Student: The target is the CRISPR-associated endoribonuclease Cas2 from Acidianus.

Target sequence: MIYVVVYDITDNLVRGRVADFLRSKGLKRIQYSVFSGELSSSQLKDVESGLWMITRRKKKLDLGERLSILIFPLTNNQFDQRIFIGLGKENGGEGEEILW

Starting binder: MTRKEELEEERSAMKRMARAFRRGLLEYANDPEYPPLSEEDLAILRLIARAFELWIREIERELREL

Structure prediction before any mutation:
Amino acid sequence: MIYVVVYDITDNLVRGRVADFLRSKGLKRIQYSVFSGELSSSQLKDVESGLWMITRRKKKLDLGERLSILIFPLTNNQFDQRIFIGLGKENGGEGEEILW
Amino acid sequence: MTRKEELEEERSAMKRMARAFRRGLLEYANDPEYPPLSEEDLAILRLIARAFELWIREIERELREL
């Protein structure tokens, strides 16, 4: 099944590790913070677990920092099957910049 | 964290992602540091844009029903 991963991560080291990890799982970058590719159910679990491991080291967000990851399939049931990983909302006034 | 708070967090993040996604569509396609996108990639990107529109509406509906 084709999955899409979209992230919004301001920390450069965490963002780089996320991008490298997604590529190592066979996903292709199709936009700055967007990866896509085919994943089996076991590969999806590996992706979700790896993203949790990478992001959980960032225990707290400073002012203006963001960390959110959204995973979903390209199916009619996309909304019900989405996976969201986030550290909570900060009042970051610069949430509109393009991040890679 | 309550279900309401979880949905509000997701809505906020999804709106930010959708805005960044829309702004990056043209810029990425013209960025020489990245390989050209295939027609299949472009079709996926259009589906993603539509998904963001529908999902923000869906989350807002769920919040109204809590």
């Amino acid at each position: 099944m084709i999955y899409v991963v979209v992230y919004d991560i301001t920390d450069n080291l965490v963002r780089g590790r996320v991008a490298d990890f997604l590529r190592s799982k066979g996903l292709k970058r199709i936009q700055y913070s967007v990866f896509s590719g085919e994943l089996s159910s076991s590969q999806l679990k590996d992706v979700e677990s790896g993203l949790w491991m990478i992001t959980r080291r960032k225990k707290k967000l400073d002012l203006g920092e963001r960390l959110s990851i959204l995973i979903f399939p390209l199916t009619n049931n996309q909304f019900d099957q989405r996976i969201f990983i986030g550290l909570g909302k900060e009042n970051g006034g610069e949430g509109e910049e393009i991040l890679w | 964290m309550t279900r309401k708070e979880e949905l509000e967090e997701e809505r906020s993040a999804m709106k930010r992602m959708a805005r960044a996604f829309r702004r990056g569509l043209l810029e990425y396609a013209n960025d020489p540091e990245y390989p050209p996108l295939s027609e299949e990639d472009l079709a996926i990107l259009r589906l993603i844009a539509r998904a963001f529109e529908l999902w923000i509406r869906e989350i807002e509906r769920e919040l109204r029903e809590l």

Tutor: The structures and binding effects here are model predictions, so experiments might show something different.

Student: The first step changes the binder's F to I at position 21, in helix 1. F21 packs against target V34, and its backbone hydrogen-bonds to target Q31. Which way does predicted binding move?

Tutor: Sharply downward, with no reliable bound arrangement. The shorter, branched isoleucine may fill the ring's space poorly.

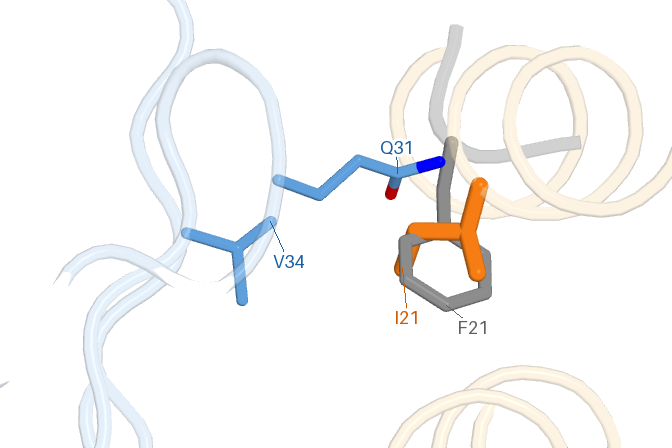
F to I at position 21 near target Q31 and V34, with the old side chain gray, the new one orange and target residues blue. The close-ups each come from a single predicted structure, whose polar contacts are dashed; the discussion ignores those that don't recur across predictions.

Student: Next come M to W at position 17, F to I at 21 and Y to F at 34. M17 lies against target V6, D8 and S68 through L70, and the loop's Y34 against target R29 and Y32. What is the predicted effect?

Tutor: Negative, strongly so, and the binder's placement is uncertain. Isoleucine 21 does that alone, so the other changes cannot be judged.

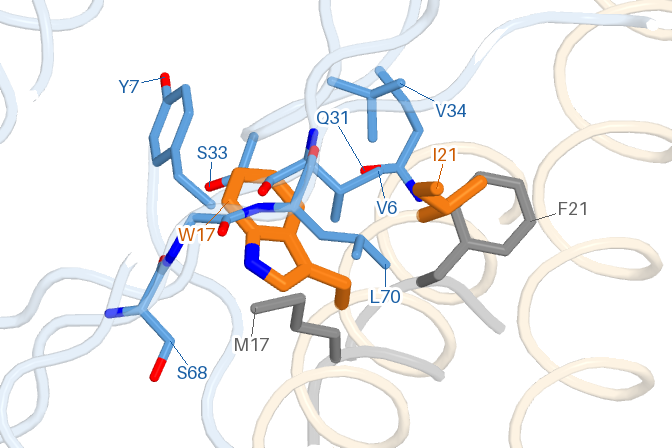
W17 and I21 overlaid on the earlier pose, near target V6, V34 and L70.

Student: Take D to F at position 31, a loop residue that packs and hydrogen-bonds with target Y32. True or false: this is predicted to outperform the parent sequence, our best so far.

Tutor: False, it underperforms. F31 still touches Y32 but cannot make the hydrogen bond, and binder Y28 loses target R29 and I30. New contacts elsewhere apparently fail to compensate.

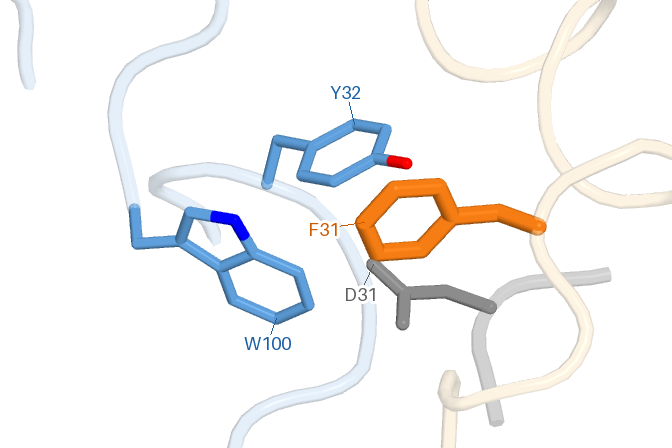
D to F at position 31, with target Y32 and W100.

Student: Suppose we change Y to S at position 28, W to D at 55 and E to M at 58. Y28 covers target R29 through Y32. In helix 2, W55 meets target L70, F72, Q78 and F79, and E58 touches F79. Would predicted binding stay the same?

Tutor: No, it drops steeply, leaving no dependable pose. Removing aromatic rings and putting a charge against a hydrophobic patch are plausible causes, though neither is isolated.

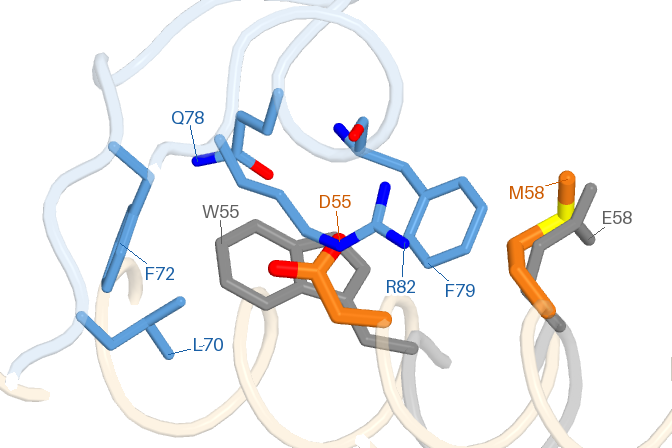
D55 and M58 overlaid on the earlier pose, near target L70, F72 and F79.

Student: Now E to R at position 6, E to F at 9 and E to V at 62. E6 has no steady contact, E9 touches target F84 and hydrogen-bonds to G88's backbone, and E62 touches target F79. Where does predicted binding go?

Tutor: Upward, and this becomes the parent sequence. F9 lies along target F84 and G86 through G88, R6 grazes F84 and G86, and V62 makes no lasting contact. The ring may suit that strand, but credit belongs to the set.

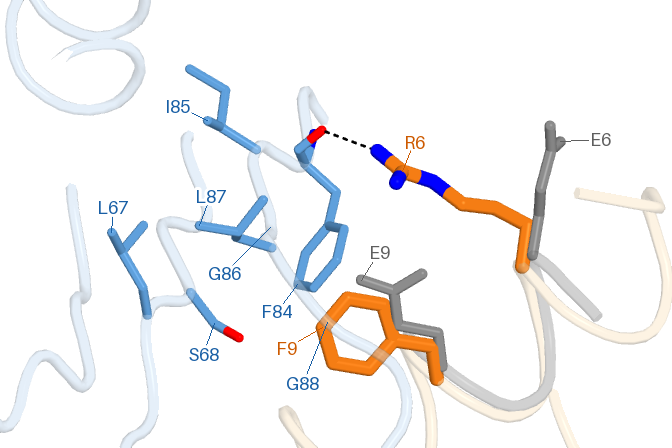
E to F at position 9 and E to R at 6, beside target F84 through G88.

Student: What is the predicted effect of Y to H at position 34, I to L at 48 and E to I at 58? Y34 rests on target R29 and Y32, I48 on V4 and F72, and E58 on F79.

Tutor: Strongly negative, with no trustworthy complex. Even leucine could fit differently between V4 and F72, but the cause is unresolved.

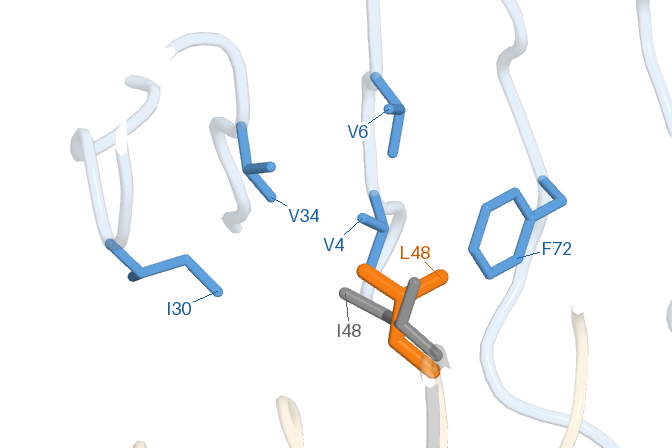
I to L at position 48, near target V4, V6 and F72.

Student: Consider F to I at position 21 in the current parent sequence, where F21 packs against target Q31 and V34. True or false: predicted binding improves.

Tutor: False, it weakens, though this time a pose holds. I21 keeps V34 and the backbone hydrogen bond but loses packing on Q31, while binder Y28 again loses target R29 and I30. Both backgrounds suggest that the ring fits better.

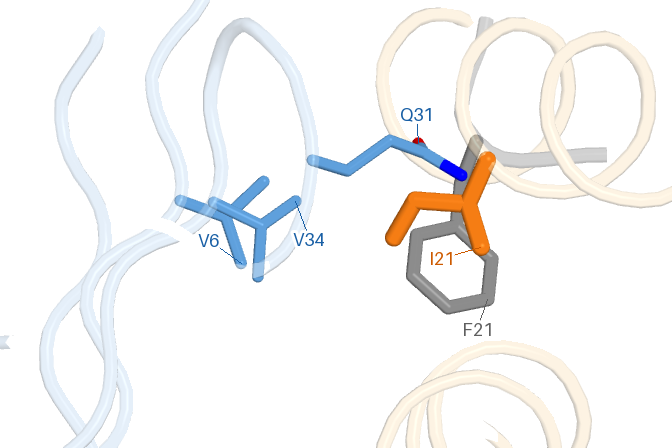
F to I at position 21, with target V6, Q31 and V34.

Student: Next are R to I at position 23, G to W at 24 and D to W at 31. R23 touches target I98 and hydrogen-bonds to E96's backbone, G24 skims target Q31 and Y32, and D31 bonds to Y32. Is predicted binding unchanged?

Tutor: No, it falls heavily, and the pose is uncertain. Lost hydrogen bonds could contribute, as could tryptophan crowding glycine's small space.

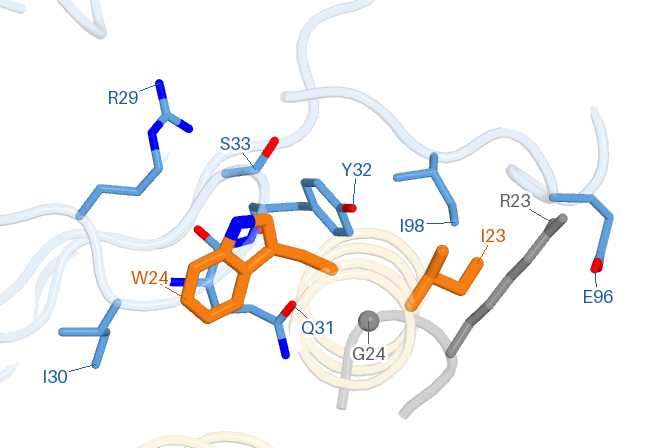
W24 and I23 overlaid on the earlier pose, near target Q31, Y32, E96 and I98.

Student: How about R to L at position 16, E to W at 27 and L to F at 47? R16 forms a salt bridge with target D8 while lying against the like-charged R66. E27 touches target I98, and L47 touches L74. Which direction is predicted?

Tutor: Far downward, without a settled pose. Leucine cannot pair with D8, though the bulkier replacements may also matter.

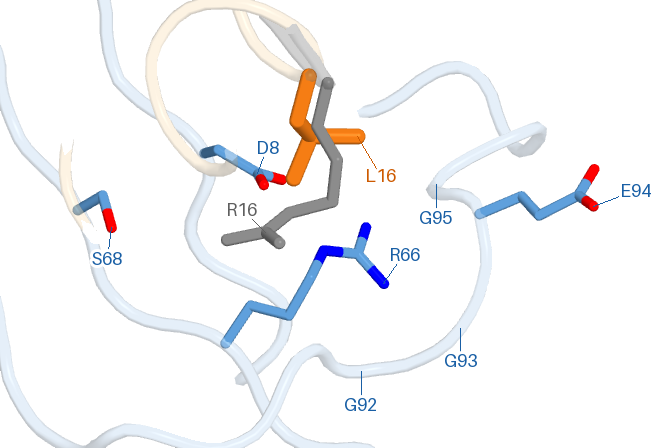
L16 overlaid on the earlier pose, near target D8 and R66.

Student: Try L to F at position 25, which only brushes target Q31. The predicted effect?

Tutor: Neutral, so the parent sequence stays. F25 also just brushes Q31, so the ring probably finds little extra surface.

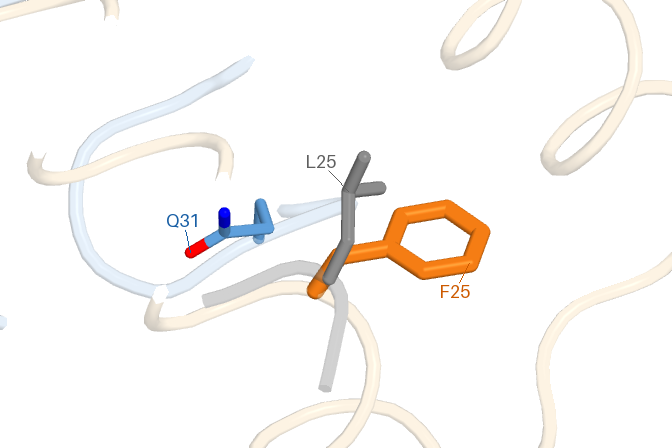
L to F at position 25, beside target Q31.

Student: Take R to K at position 16, the partner of target D8. True or false: lysine is predicted to beat the parent sequence.

Tutor: False, it does worse. K16 still lies against target R66, but the salt bridge disappears. Positive charge alone seems insufficient; arginine's reach and broad tip probably matter.

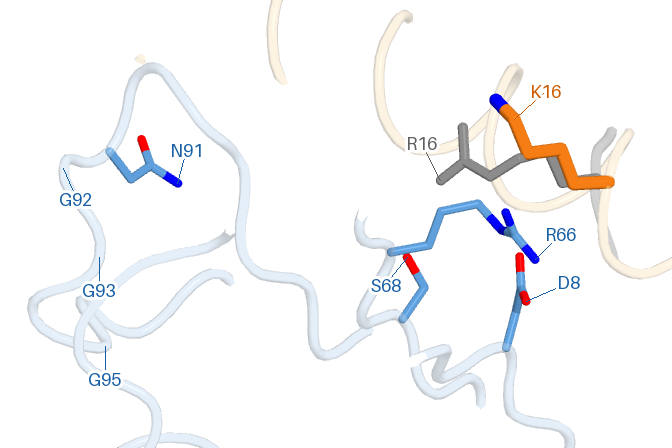
R to K at position 16, near target D8, R66 and G93.

Student: Now E to Q at position 10, M to D at 14 and I to W at 44. E10 forms a salt bridge with target R82 and touches F84, M14 meets target L70, and I44 meets I30 and L74. Does predicted binding hold level?

Tutor: No, it decreases greatly, with no convincing placement. A lost charge pair, an acid beside leucine or an oversized ring could each be responsible.

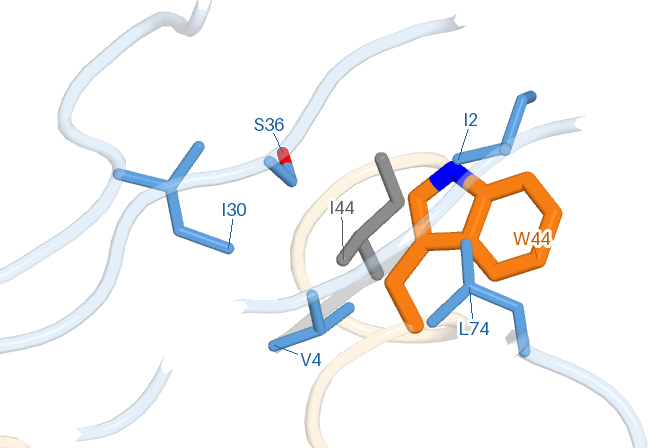
I to W at position 44, near target I2, I30 and L74.

Student: Where does predicted binding go with R to W at position 6, R to F at 16 and L to K at 45? R6 grazes target F84 and G86, R16 pairs with target D8, and L45 packs against I30.

Tutor: Steeply downward, and no pose is reliable. Phenylalanine cannot form the salt bridge, and lysine may suit hydrophobic I30 poorly, but their effects cannot be separated.

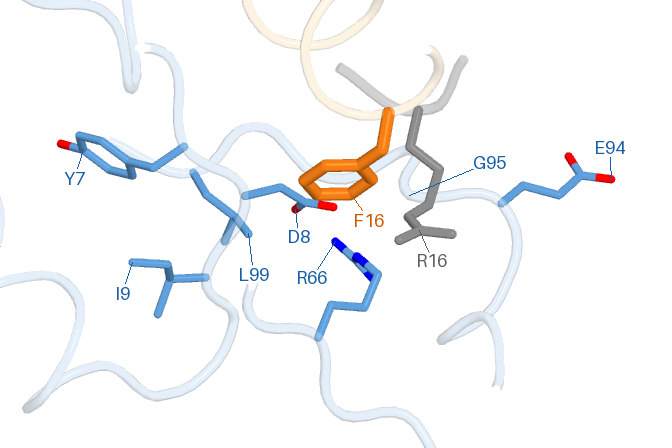
F16 overlaid on the earlier pose, near target D8 and R66.

Student: What is the predicted effect of W to F at position 55, which sits against target L70, F72, Q78 and F79?

Tutor: Positive, making this the parent sequence. F55 keeps all those partners, while binder A51 now reaches target F72 and binder L54 reaches Q78. The smaller ring probably lets helix 2 settle closer.

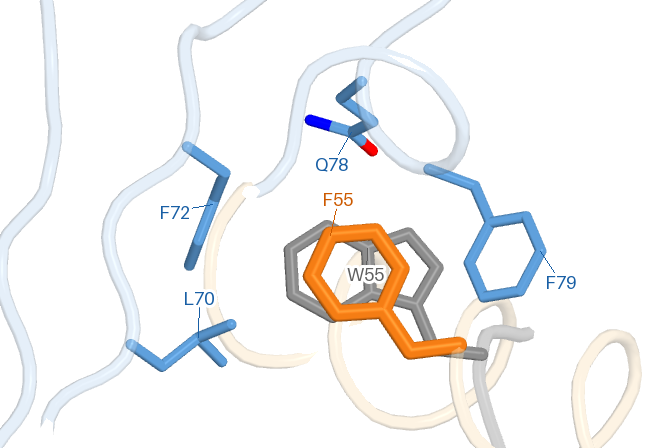
W to F at position 55, among target L70, F72, Q78 and F79.

Student: Consider F to Q at position 9, M to I at 17 and Y to Q at 28. F9 covers target F84 and G86 through K89, M17 spans V6 through D8 and S68 through L70, and Y28 covers R29 through Y32. True or false: this is predicted to outperform the parent sequence.

Tutor: False, they roughly tie, and the parent sequence stays. I17 keeps only V6, and Q28 makes little contact. However, Q9 hydrogen-bonds to the backbone of target L87 and G88, and binder Y34 to that of I30, perhaps offsetting the lost packing.

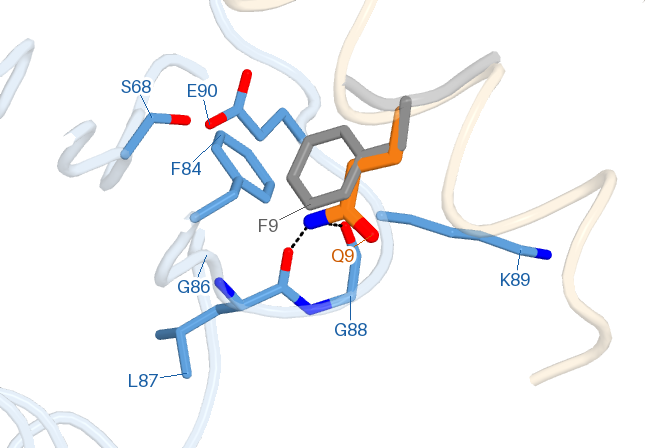
F to Q at position 9, near target F84, L87 and G88.

Student: Suppose we change M to F at position 14, Y to M at 28 and I to S at 48. M14 touches target L70, Y28 covers R29 through Y32, and I48 packs against V4 and F72. Would predicted binding remain the same?

Tutor: No, it decreases. F14 adds target R82 and F84, but M28 keeps only Q31, and S48 hardly reaches V4, F72 or L74. Since shrinking Y28 was tolerated in the previous combination, serine at a hydrophobic site is a suspect, though unproven.

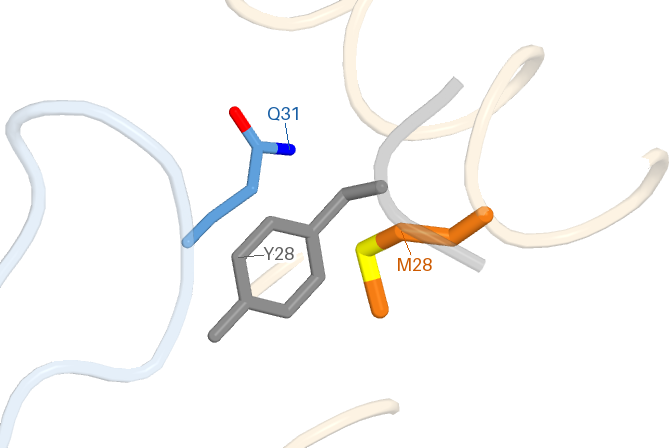
Y to M at position 28 beside target Q31, with the old binder overlaid on the new pose.

Student: Which design comes out best, and what does this target want?

Tutor: The one carrying R6, F9, F55 and V62, which has a confidently modelled interface and is predicted to bind far better than the start.

Final binder: MTRKERLEFERSAMKRMARAFRRGLLEYANDPEYPPLSEEDLAILRLIARAFELFIREIERVLREL

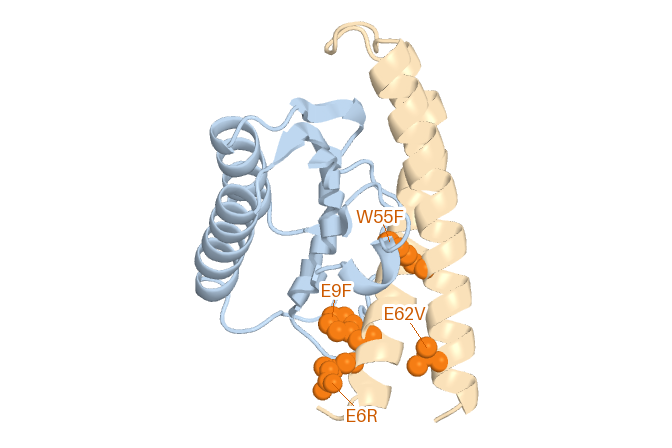
The final complex, with the target pale blue, the binder pale orange and side chains that differ from the start as orange spheres.

Tutor: The predictions favor hydrophobic packing across the target's strands, supported by specific polar contacts. Single changes give the clearest evidence: phenylalanine at binder position 21 against target Q31 and V34, phenylalanine over tryptophan at 55 against L70, F72 and F79, arginine at 16 for D8, and aspartate at 31 for Y32.

Combined changes more tentatively favor keeping binder positions 14, 44, 45 and 48 hydrophobic, 24 small and 10 acidic. Binder F9, M17 and Y28 pack broadly but can be replaced together at little predicted cost, and a ring at 25 adds nothing evident.

The predictions argue against isoleucine at 21, lysine at 16 and phenylalanine at 31 and, less certainly, against charges on hydrophobic patches or tryptophan in tight spaces.